# Substitutions in a minibinder against Mini-circle protein

The target was Mini-circle protein from Actinomycetes: MVRARIALIGLVRHLADVERIWFRQVMAGQDAPPHFWSTADRDAGFHGAVADPEIVAQAWRLWRAEIAFAEQVVADAPELDVIGRGSQRGQISLRWVLVHMVEEYARHNGHADLLRERIDSAVGE

The starting binder sequence was: MKSKKERYKELAREFEEAFRKFIARRKKRDKGNGNGKEEADEILYQLLRFLRKLMEAVLEEYFQ

The two are predicted to dock like this:
Amino acid sequence: MVRARIALIGLVRHLADVERIWFRQVMAGQDAPPHFWSTADRDAGFHGAVADPEIVAQAWRLWRAEIAFAEQVVADAPELDVIGRGSQRGQISLRWVLVHMVEEYARHNGHADLLRERIDSAVGE
Amino acid sequence: MKSKKERYKELAREFEEAFRKFIARRKKRDKGNGNGKEEADEILYQLLRFLRKLMEAVLEEYFQ
Repeated sequence: MVRARIALIGLVRHLADVERIWFRQVMAGQDAPPHFWSTADRDAGFHGAVADPEIVAQAWRLWRAEIAFAEQVVADAPELDVIGRGSQRGQISLRWVLVHMVEEYARHNGHADLLRERIDSAVGE
Repeated sequence: MKSKKERYKELAREFEEAFRKFIARRKKRDKGNGNGKEEADEILYQLLRFLRKLMEAVLEEYFQ
């Protein structure tokens, strides 16, 4: 139960950083290091996250902010073929980024479903 | 509180309506001259938007 709730917070943090990397760094060219990731701490955010309302509120706030920025990038783009301004390893299109984000969200919606089913089974309907 | 099933149905209807409006607008503009790229790009955008909203709905249930 507690482990499932901690994992859900970790998904929010992960998604906030994924949005930030692809839309702020790669597409918009901003110097925007991830909020939570490090080389040694890609799954950071699972410890203690459920027990601390400030950690939950931070994850929500940052995730919503990065989504809003990402939606603005798409709204401002004249077409999905536009190339990101911040790519250092070649040129990455907005379309490619959107396909990658669909993959990220589809996979993690599946993870969230499984975790939610474990929580719901403990509570019942 | 809305169940996940109810929230999913709402989001699915929103996705369908957005795409239907896009297709109707395109038919008025492109009587047979459209290519599949514009439709694919719109599906891609709407699918991502749907998946984001679905994730948000799931998380709202567990974070108050």

All structures and outcomes were computed, and none was measured in the laboratory.

## 1. K37N/L47Q/E61D

In the binder's second helix, K37 and E61 formed salt bridges with target D81 and R116, respectively, and L47 contacted target V102. Following these substitutions, the complex showed impaired predicted binding, and the starting design remained the parent sequence. D61 kept its bridge, but N37 had no stable contact and Q47 only grazed V102. The lost charge pair and weaker hydrophobic contact may both have contributed.

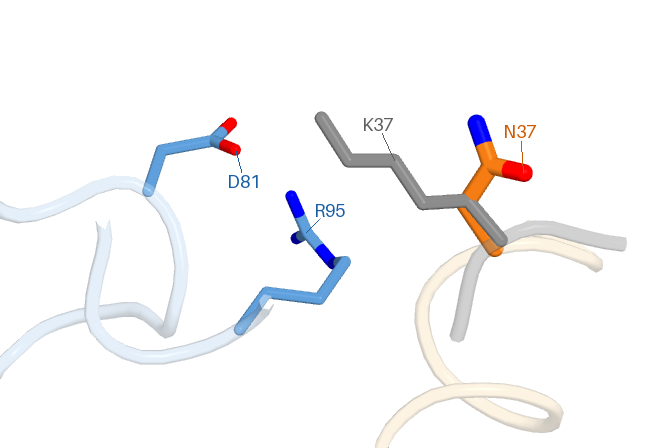
K37N near target D81 and R95, with the old side chain gray, the new one orange and target residues blue. Each close-up shows one of several predicted models, with close polar atoms joined by dashes; the text goes by what most predictions agree on, which may be fewer bonds.

## 2. Y45E/L47E/E61D

Binder Y45 and L47 lay against target V74 and V102, while E61 paired with target R116. As a variant of the parent sequence, this design was predicted to be a weaker binder and was dropped. E45 still reached V74 and D61 kept the bridge, but E47 lost contact. Carboxylates probably suited these nonpolar valines poorly, although E61D was common to both designs so far.

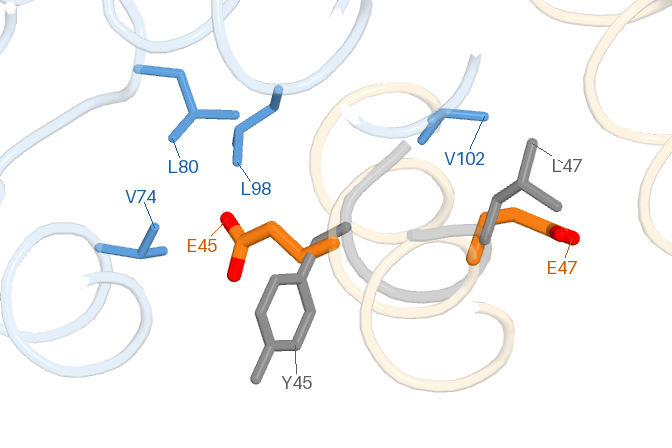
Y45E and L47E with target V74, L80, L98 and V102.

## 3. K4N/E56D/F63W

Binder K4, in the first helix, paired with target D113. E56 touched target W60, W63 and R64, and F63 touched target L8, I9, V56 and W60. With these substitutions in place, the target was predicted to be engaged about as well as by the parent sequence, which was kept. N4 lost its salt bridge, D56 retained one with R64, and W63 of the binder exchanged L8 for target R5 and A51. Gains and losses may have balanced.

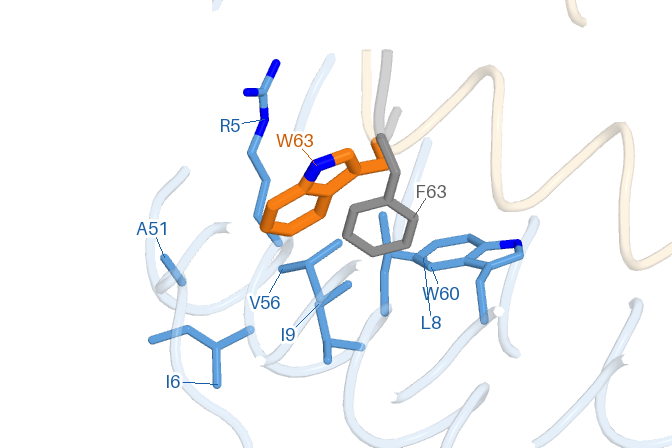
F63W with target R5, I6, L8, I9, A51, V56 and W60.

## 4. D41N/L44V/R52S

Binder D41 and R52 formed salt bridges with target R95 and E19, respectively, and L44 contacted target L98 and V99. Judged against the parent sequence, the substitutions greatly diminished predicted binding and were discarded. No reliable binding arrangement emerged. Removing two charge pairs while shortening a hydrophobic side chain plausibly left the second helix poorly anchored.

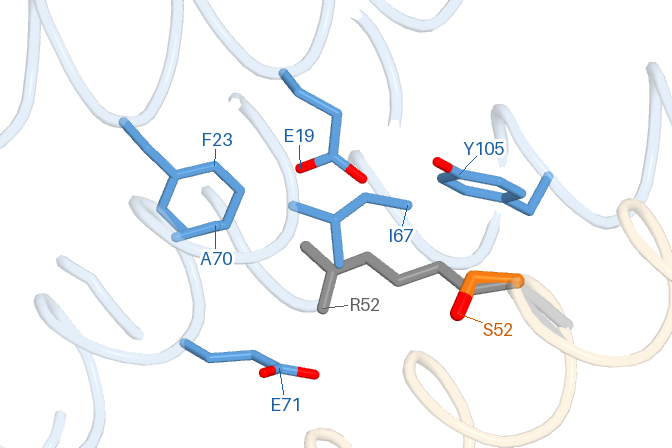
R52S with target E19, F23, I67, A70, E71 and Y105.

## 5. K4D/M55Y/F63Y

Binder K4 paired with target D113, and F63 lay on the nonpolar patch around target I9. M55 nestled among target L15, W63, Y105, H108, N109 and A112. Our model estimated that the substitutions diminished binding, so the parent sequence stood. D4 lost contact, and Y63 lost target I9 and W60. Y55 hydrogen-bonded to the backbone of target L11 and V12 but left H108 and A112. A rigid ring may have fitted this pocket less well than flexible methionine.

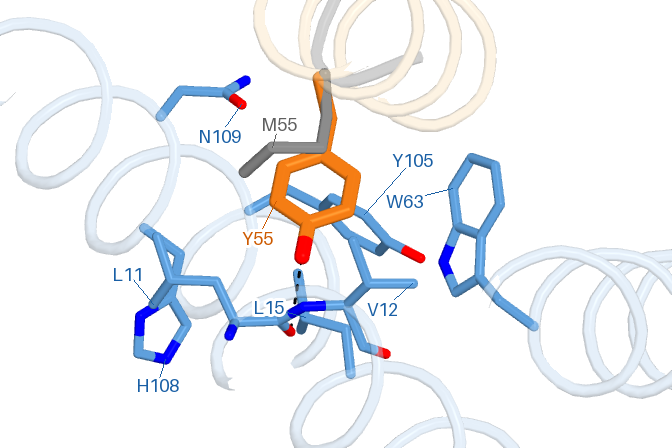
M55Y with target L11, V12, L15, W63, Y105, H108 and N109.

## 6. L44F/R52I/F63W

Binder L44 touched target L98 and V99, and F63 touched the patch around target I9. R52 paired with target E19 and lay along target I67 and Y105. Predicted binding by this variant trailed that of the parent sequence by a wide margin, and it was dropped. Its placement on the target was uncertain. Because F63W had been tolerated in design 3, suspicion fell on the other two substitutions, particularly the renewed loss of R52.

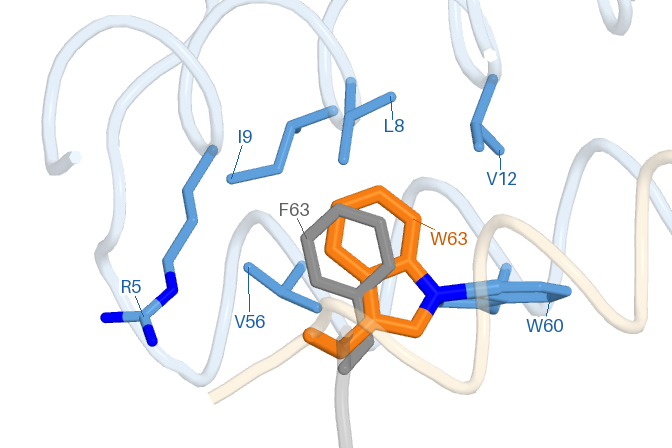
F63W with target R5, L8, I9, V12, V56 and W60.

## 7. M55Y/V58R/L59F

Binder M55 occupied the pocket beside target Y105, V58 touched target R116, and L59 touched target L8, W60 and W63. Following these substitutions, the modelled complex showed impaired binding, and none was retained. Y55 again reached the backbone of target L11 and V12. R58 paired with target D113 but sat near the like-charged R116, and F59 lost W63. The added bulk may have crowded the site.

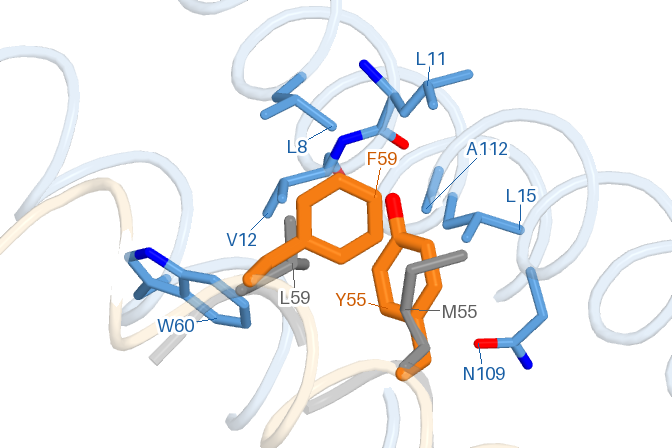
M55Y and L59F with target L8, L11, V12, L15, W60, N109 and A112.

## 8. K4F/R52S/F63M

Binder K4 and R52 paired with target D113 and E19, respectively, and F63 lay against the patch around target I9. As a variant of the parent sequence, this design was a weaker predicted binder and was set aside. As with both earlier replacements of R52, no dependable complex was obtained, suggesting that the pairing with E19 helped position the binder.

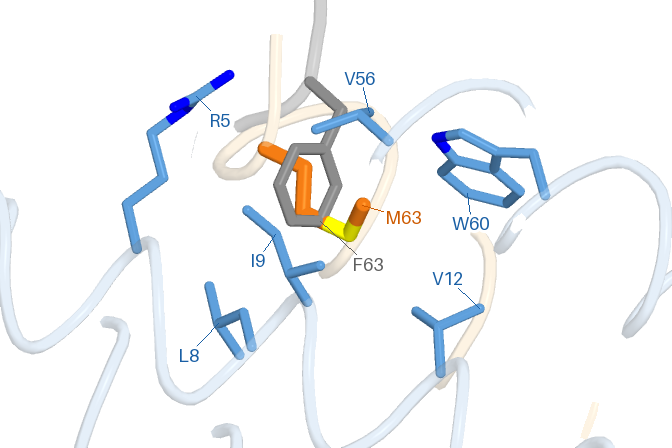
F63M with target R5, L8, I9, V12, V56 and W60.

## 9. D41Y/L51W/Y62Q

Binder D41 paired with target R95, and L51 contacted target V102, Y105 and A106. Y62 touched target L8, R116 and I119 and hydrogen-bonded to target R5, R116 and D120. With these substitutions in place, predicted engagement was far worse than by the parent sequence, which was kept. The binder could not be placed with confidence. The lost charge pair, an oversized tryptophan or reduced hydrophobic contact at position 62 could each have been responsible.

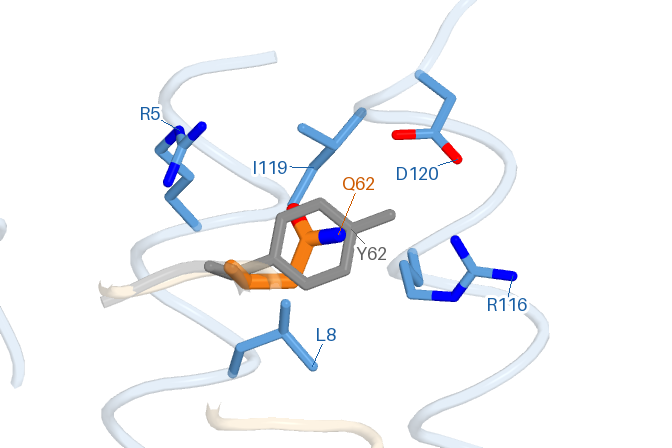
Y62Q with target R5, L8, R116, I119 and D120.

## 10. K4F/E61Y/F63M

Binder K4 and E61 formed salt bridges with target D113 and R116, respectively, and F63 touched target L8, I9, V56 and W60. Judged against the parent sequence, the substitutions improved predicted binding, and this design became the new parent. Both bridges disappeared: F4 rested on R116, and Y61 had no stable contact. M63 exchanged V56 for target V12 and made a backbone hydrogen bond to target R5, perhaps fitting this patch better. Since design 8 also carried K4F/F63M, the comparison further implicated R52S there, although E61Y differed too.

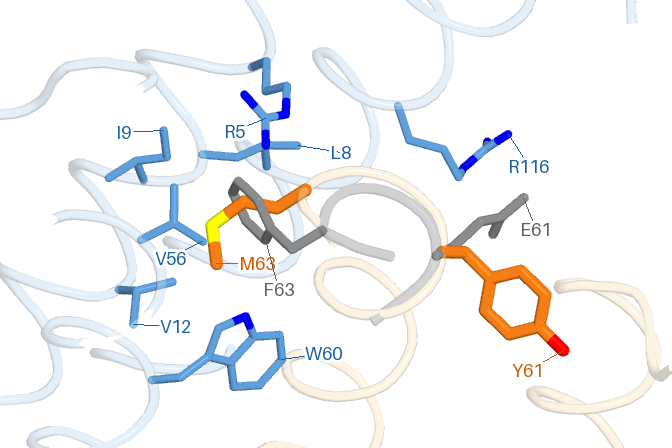
F63M and E61Y with target R5, L8, I9, V12, V56, W60 and R116.

## 11. L44F/E56D/L59V

Binder L44 contacted target L98 and V99, E56 paired with target R64, and L59 touched target L8, V12, W60 and W63. Our model estimated that the substitutions left binding essentially unchanged, and they were not carried forward. F44 shifted to target V99 and V102, D56 kept its bridge, and V59 retained only W60. Positions 44 and 59 apparently allowed some variation in hydrophobic size, which made R52I the likelier cause in design 6.

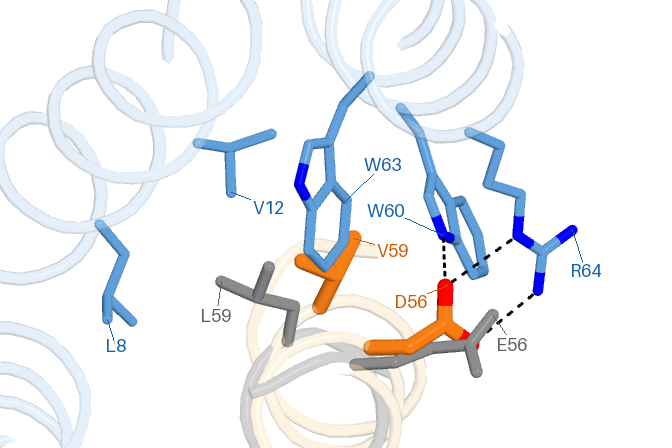
E56D and L59V with target L8, V12, W60, W63 and R64.

## 12. L44M/L54Q/E60M

Binder L44 touched target L98 and V99, L54 touched target N109, and E60 lay on target W60 while pairing with target R64. Predicted binding by this variant resembled that of the parent sequence, which stayed in place. M44 preserved its contacts, Q54 hydrogen-bonded to N109, and M60 kept W60 without the salt bridge. That bridge therefore seemed dispensable.

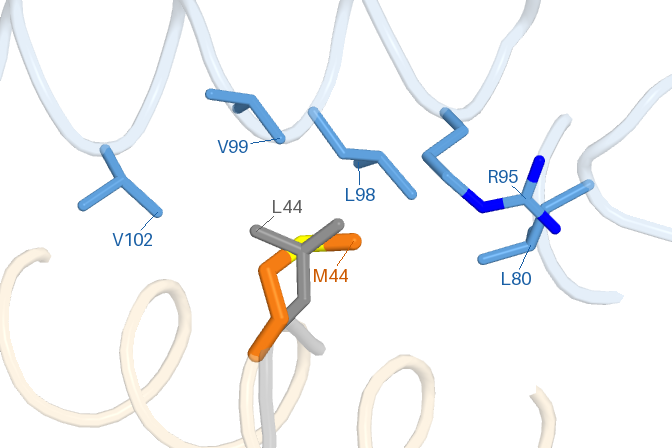
L44M with target L80, R95, L98, V99 and V102.

## 13. L51N/M55P/E56Y

Binder L51 contacted target V102, Y105 and A106, M55 filled the adjoining pocket, and E56 paired with target R64. Following these substitutions, predicted binding was severely impaired, and the design was discarded. N51 hydrogen-bonded to target N109 but lost V102 and A106, while P55 lost target L15, H108 and A112. Y56 lay on target W60 and W63 without the bridge. Reduced hydrophobic burial and proline's tendency to disrupt helices were likely causes.

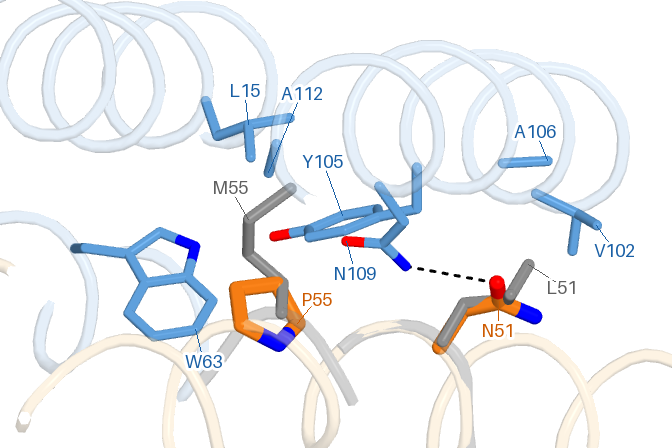
M55P and L51N with target L15, W63, V102, Y105, A106, N109 and A112.

## 14. R26Y/G32T/V58K

Binder R26, in the first helix, and G32, in the loop, had no stable target contacts, while V58 only brushed target A112 and R116. As a variant of the parent sequence, this design was predicted to be a stronger binder and replaced it. Y26 and T32 stayed off the interface, whereas K58 hydrogen-bonded to target N109 and formed a salt bridge with target D113. Lysine's reach and charge offered the most direct explanation, although its effect was not isolated.

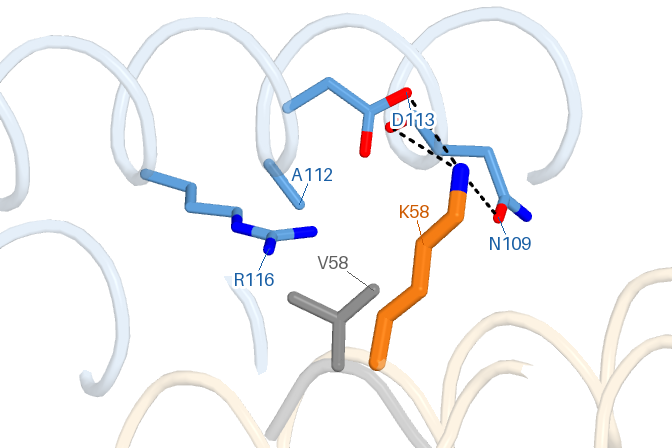
V58K with target N109, A112, D113 and R116.

## 15. F22I/E56I/Y62L

Binder F22, in the first helix, made no lasting target contact. E56 touched target W60 and W63 and paired with target R64. Y62 touched target L8, A112 and R116 and hydrogen-bonded to target D113. With these substitutions in place, the target was predicted to be engaged better than by the parent sequence, and this design became the parent. I22 remained off the interface, I56 contacted W63, and L62 kept L8 and R116. Aliphatic side chains may have suited these surfaces, but the contacts, which mostly shrank, did not clearly explain the gain.

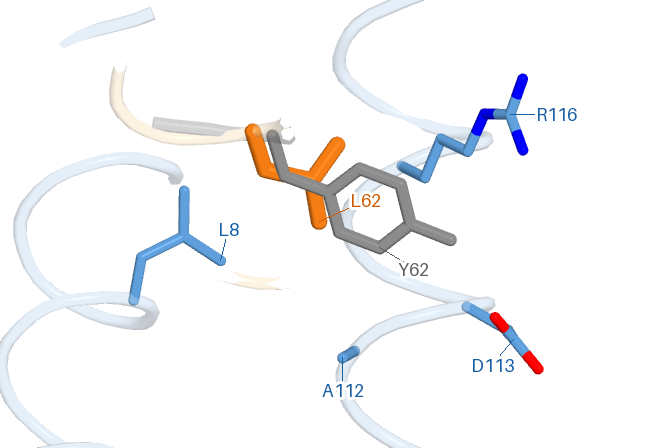
Y62L with target L8, A112, D113 and R116.

## 16. Y45I/L47T/M55L

Binder Y45 touched target V74 and L98, L47 touched target V102, and M55 filled the pocket beside target Y105. Judged against the parent sequence, the substitutions conferred no appreciable change in predicted binding and were not adopted. I45 contacted V74 and target L80, and T47 kept V102. L55 lost target L11 and A112 but held the rest of the pocket. Each replacement apparently preserved enough nonpolar contact.

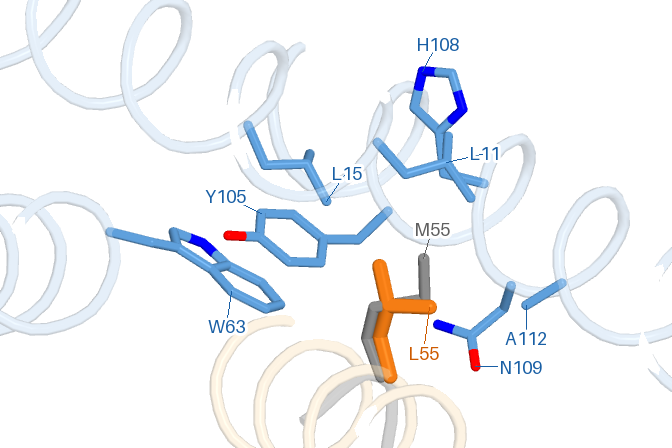
M55L with target L11, L15, W63, Y105, H108, N109 and A112.

## 17. Y45I/M55L/K58I

Binder Y45 lay on target V74 and L98, M55 occupied its pocket, and K58 bonded to target N109 and D113. Our model estimated that binding was about the same, so the parent sequence was kept. I45 and L55 made much the same contacts as in design 16. I58 lost the polar bonds but rested against target A112 and D113, suggesting that close contact could substitute for charge here.

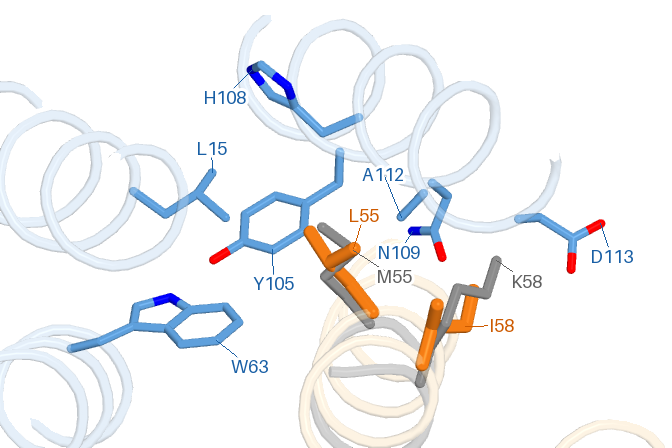
M55L and K58I with target L15, W63, Y105, H108, N109, A112 and D113.

## 18. R25K/K28A/G34R

Binder R25 and K28, in the first helix, and G34, in the loop, had no persistent target contacts. Predicted binding by this variant resembled that of the parent sequence, which was retained. The new residues also stayed clear of the target, probably explaining the lack of effect.

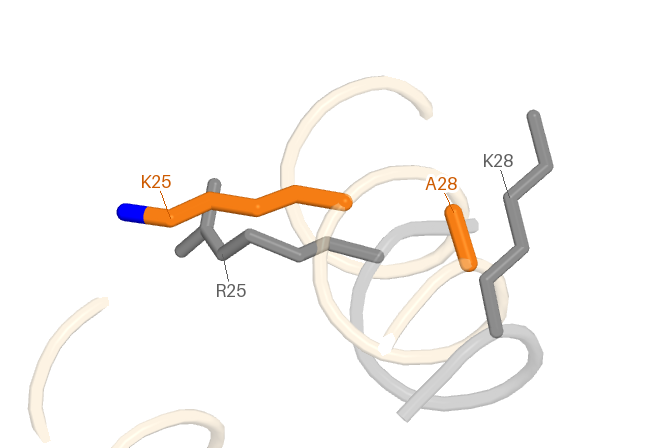
R25K and K28A, with no target residue near enough to be drawn.

## 19. L51I/R52K/K58R

Binder L51 touched target V102 and Y105, R52 paired with target E19, and K58 bonded to target N109 and D113. Following these substitutions, predicted binding was essentially unchanged, and the parent sequence stood. I51 contacted Y105 and target A106. K52 kept the E19 bridge and lay along target I67 and Y105, while R58 still bonded to N109 and D113. Unlike serine or isoleucine, lysine at position 52 preserved length and positive charge, which likely explained its tolerance.

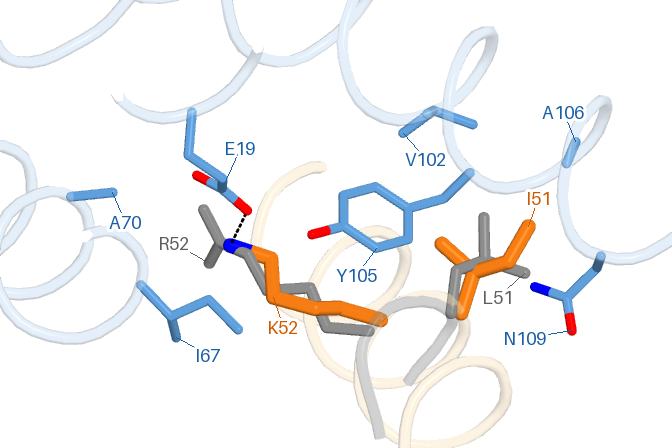
R52K and L51I with target E19, I67, A70, V102, Y105, A106 and N109.

## What the predictions favored

Design 15 was the best overall, combining the substitutions from designs 10, 14 and 15. It had a confidently modelled interface and far better predicted binding than the starting design.

Its sequence was: MKSFKERYKELAREFEEAFRKIIARYKKRDKTNGNGKEEADEILYQLLRFLRKLMIAKLEYLMQ

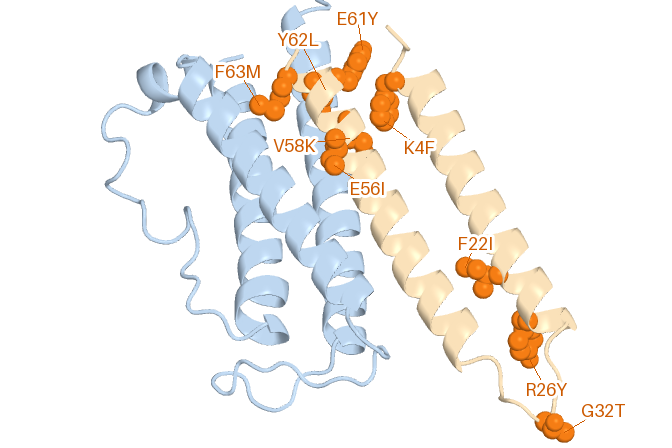
The final complex, with the target pale blue, the binder pale orange and side chains that differ from the start shown as orange spheres.

The binder's second helix carried the interface, and because substitutions came in groups, the preferences at individual positions were inferred. The predictions favored hydrophobic residues at binder positions 44, 45, 48 and 51, facing target V74, L98, V99, M101, V102 and Y105, although L48 was never varied. Position 47 accepted leucine or threonine. Methionine or leucine suited position 55, in the pocket formed by target L15, W63, Y105, H108 and N109. Aliphatic residues at 56, 59 and 62 and methionine at 63 suited the surface around target L8, I9, W60 and W63.

The clearest polar preference was for arginine or lysine at binder position 52, opposite target E19. Lysine at 58 suited target N109 and D113, with arginine and isoleucine also tolerated. Binder K37 and D41 paired with target D81 and R95 and were replaced only in designs with weaker predicted binding, whereas the salt bridges at binder positions 4, 56, 60 and 61 appeared dispensable.

The predictions argued against an uncharged residue at binder position 52, glutamate facing the target's valines at 45 and 47, tryptophan or asparagine at 51, and tyrosine or proline at 55.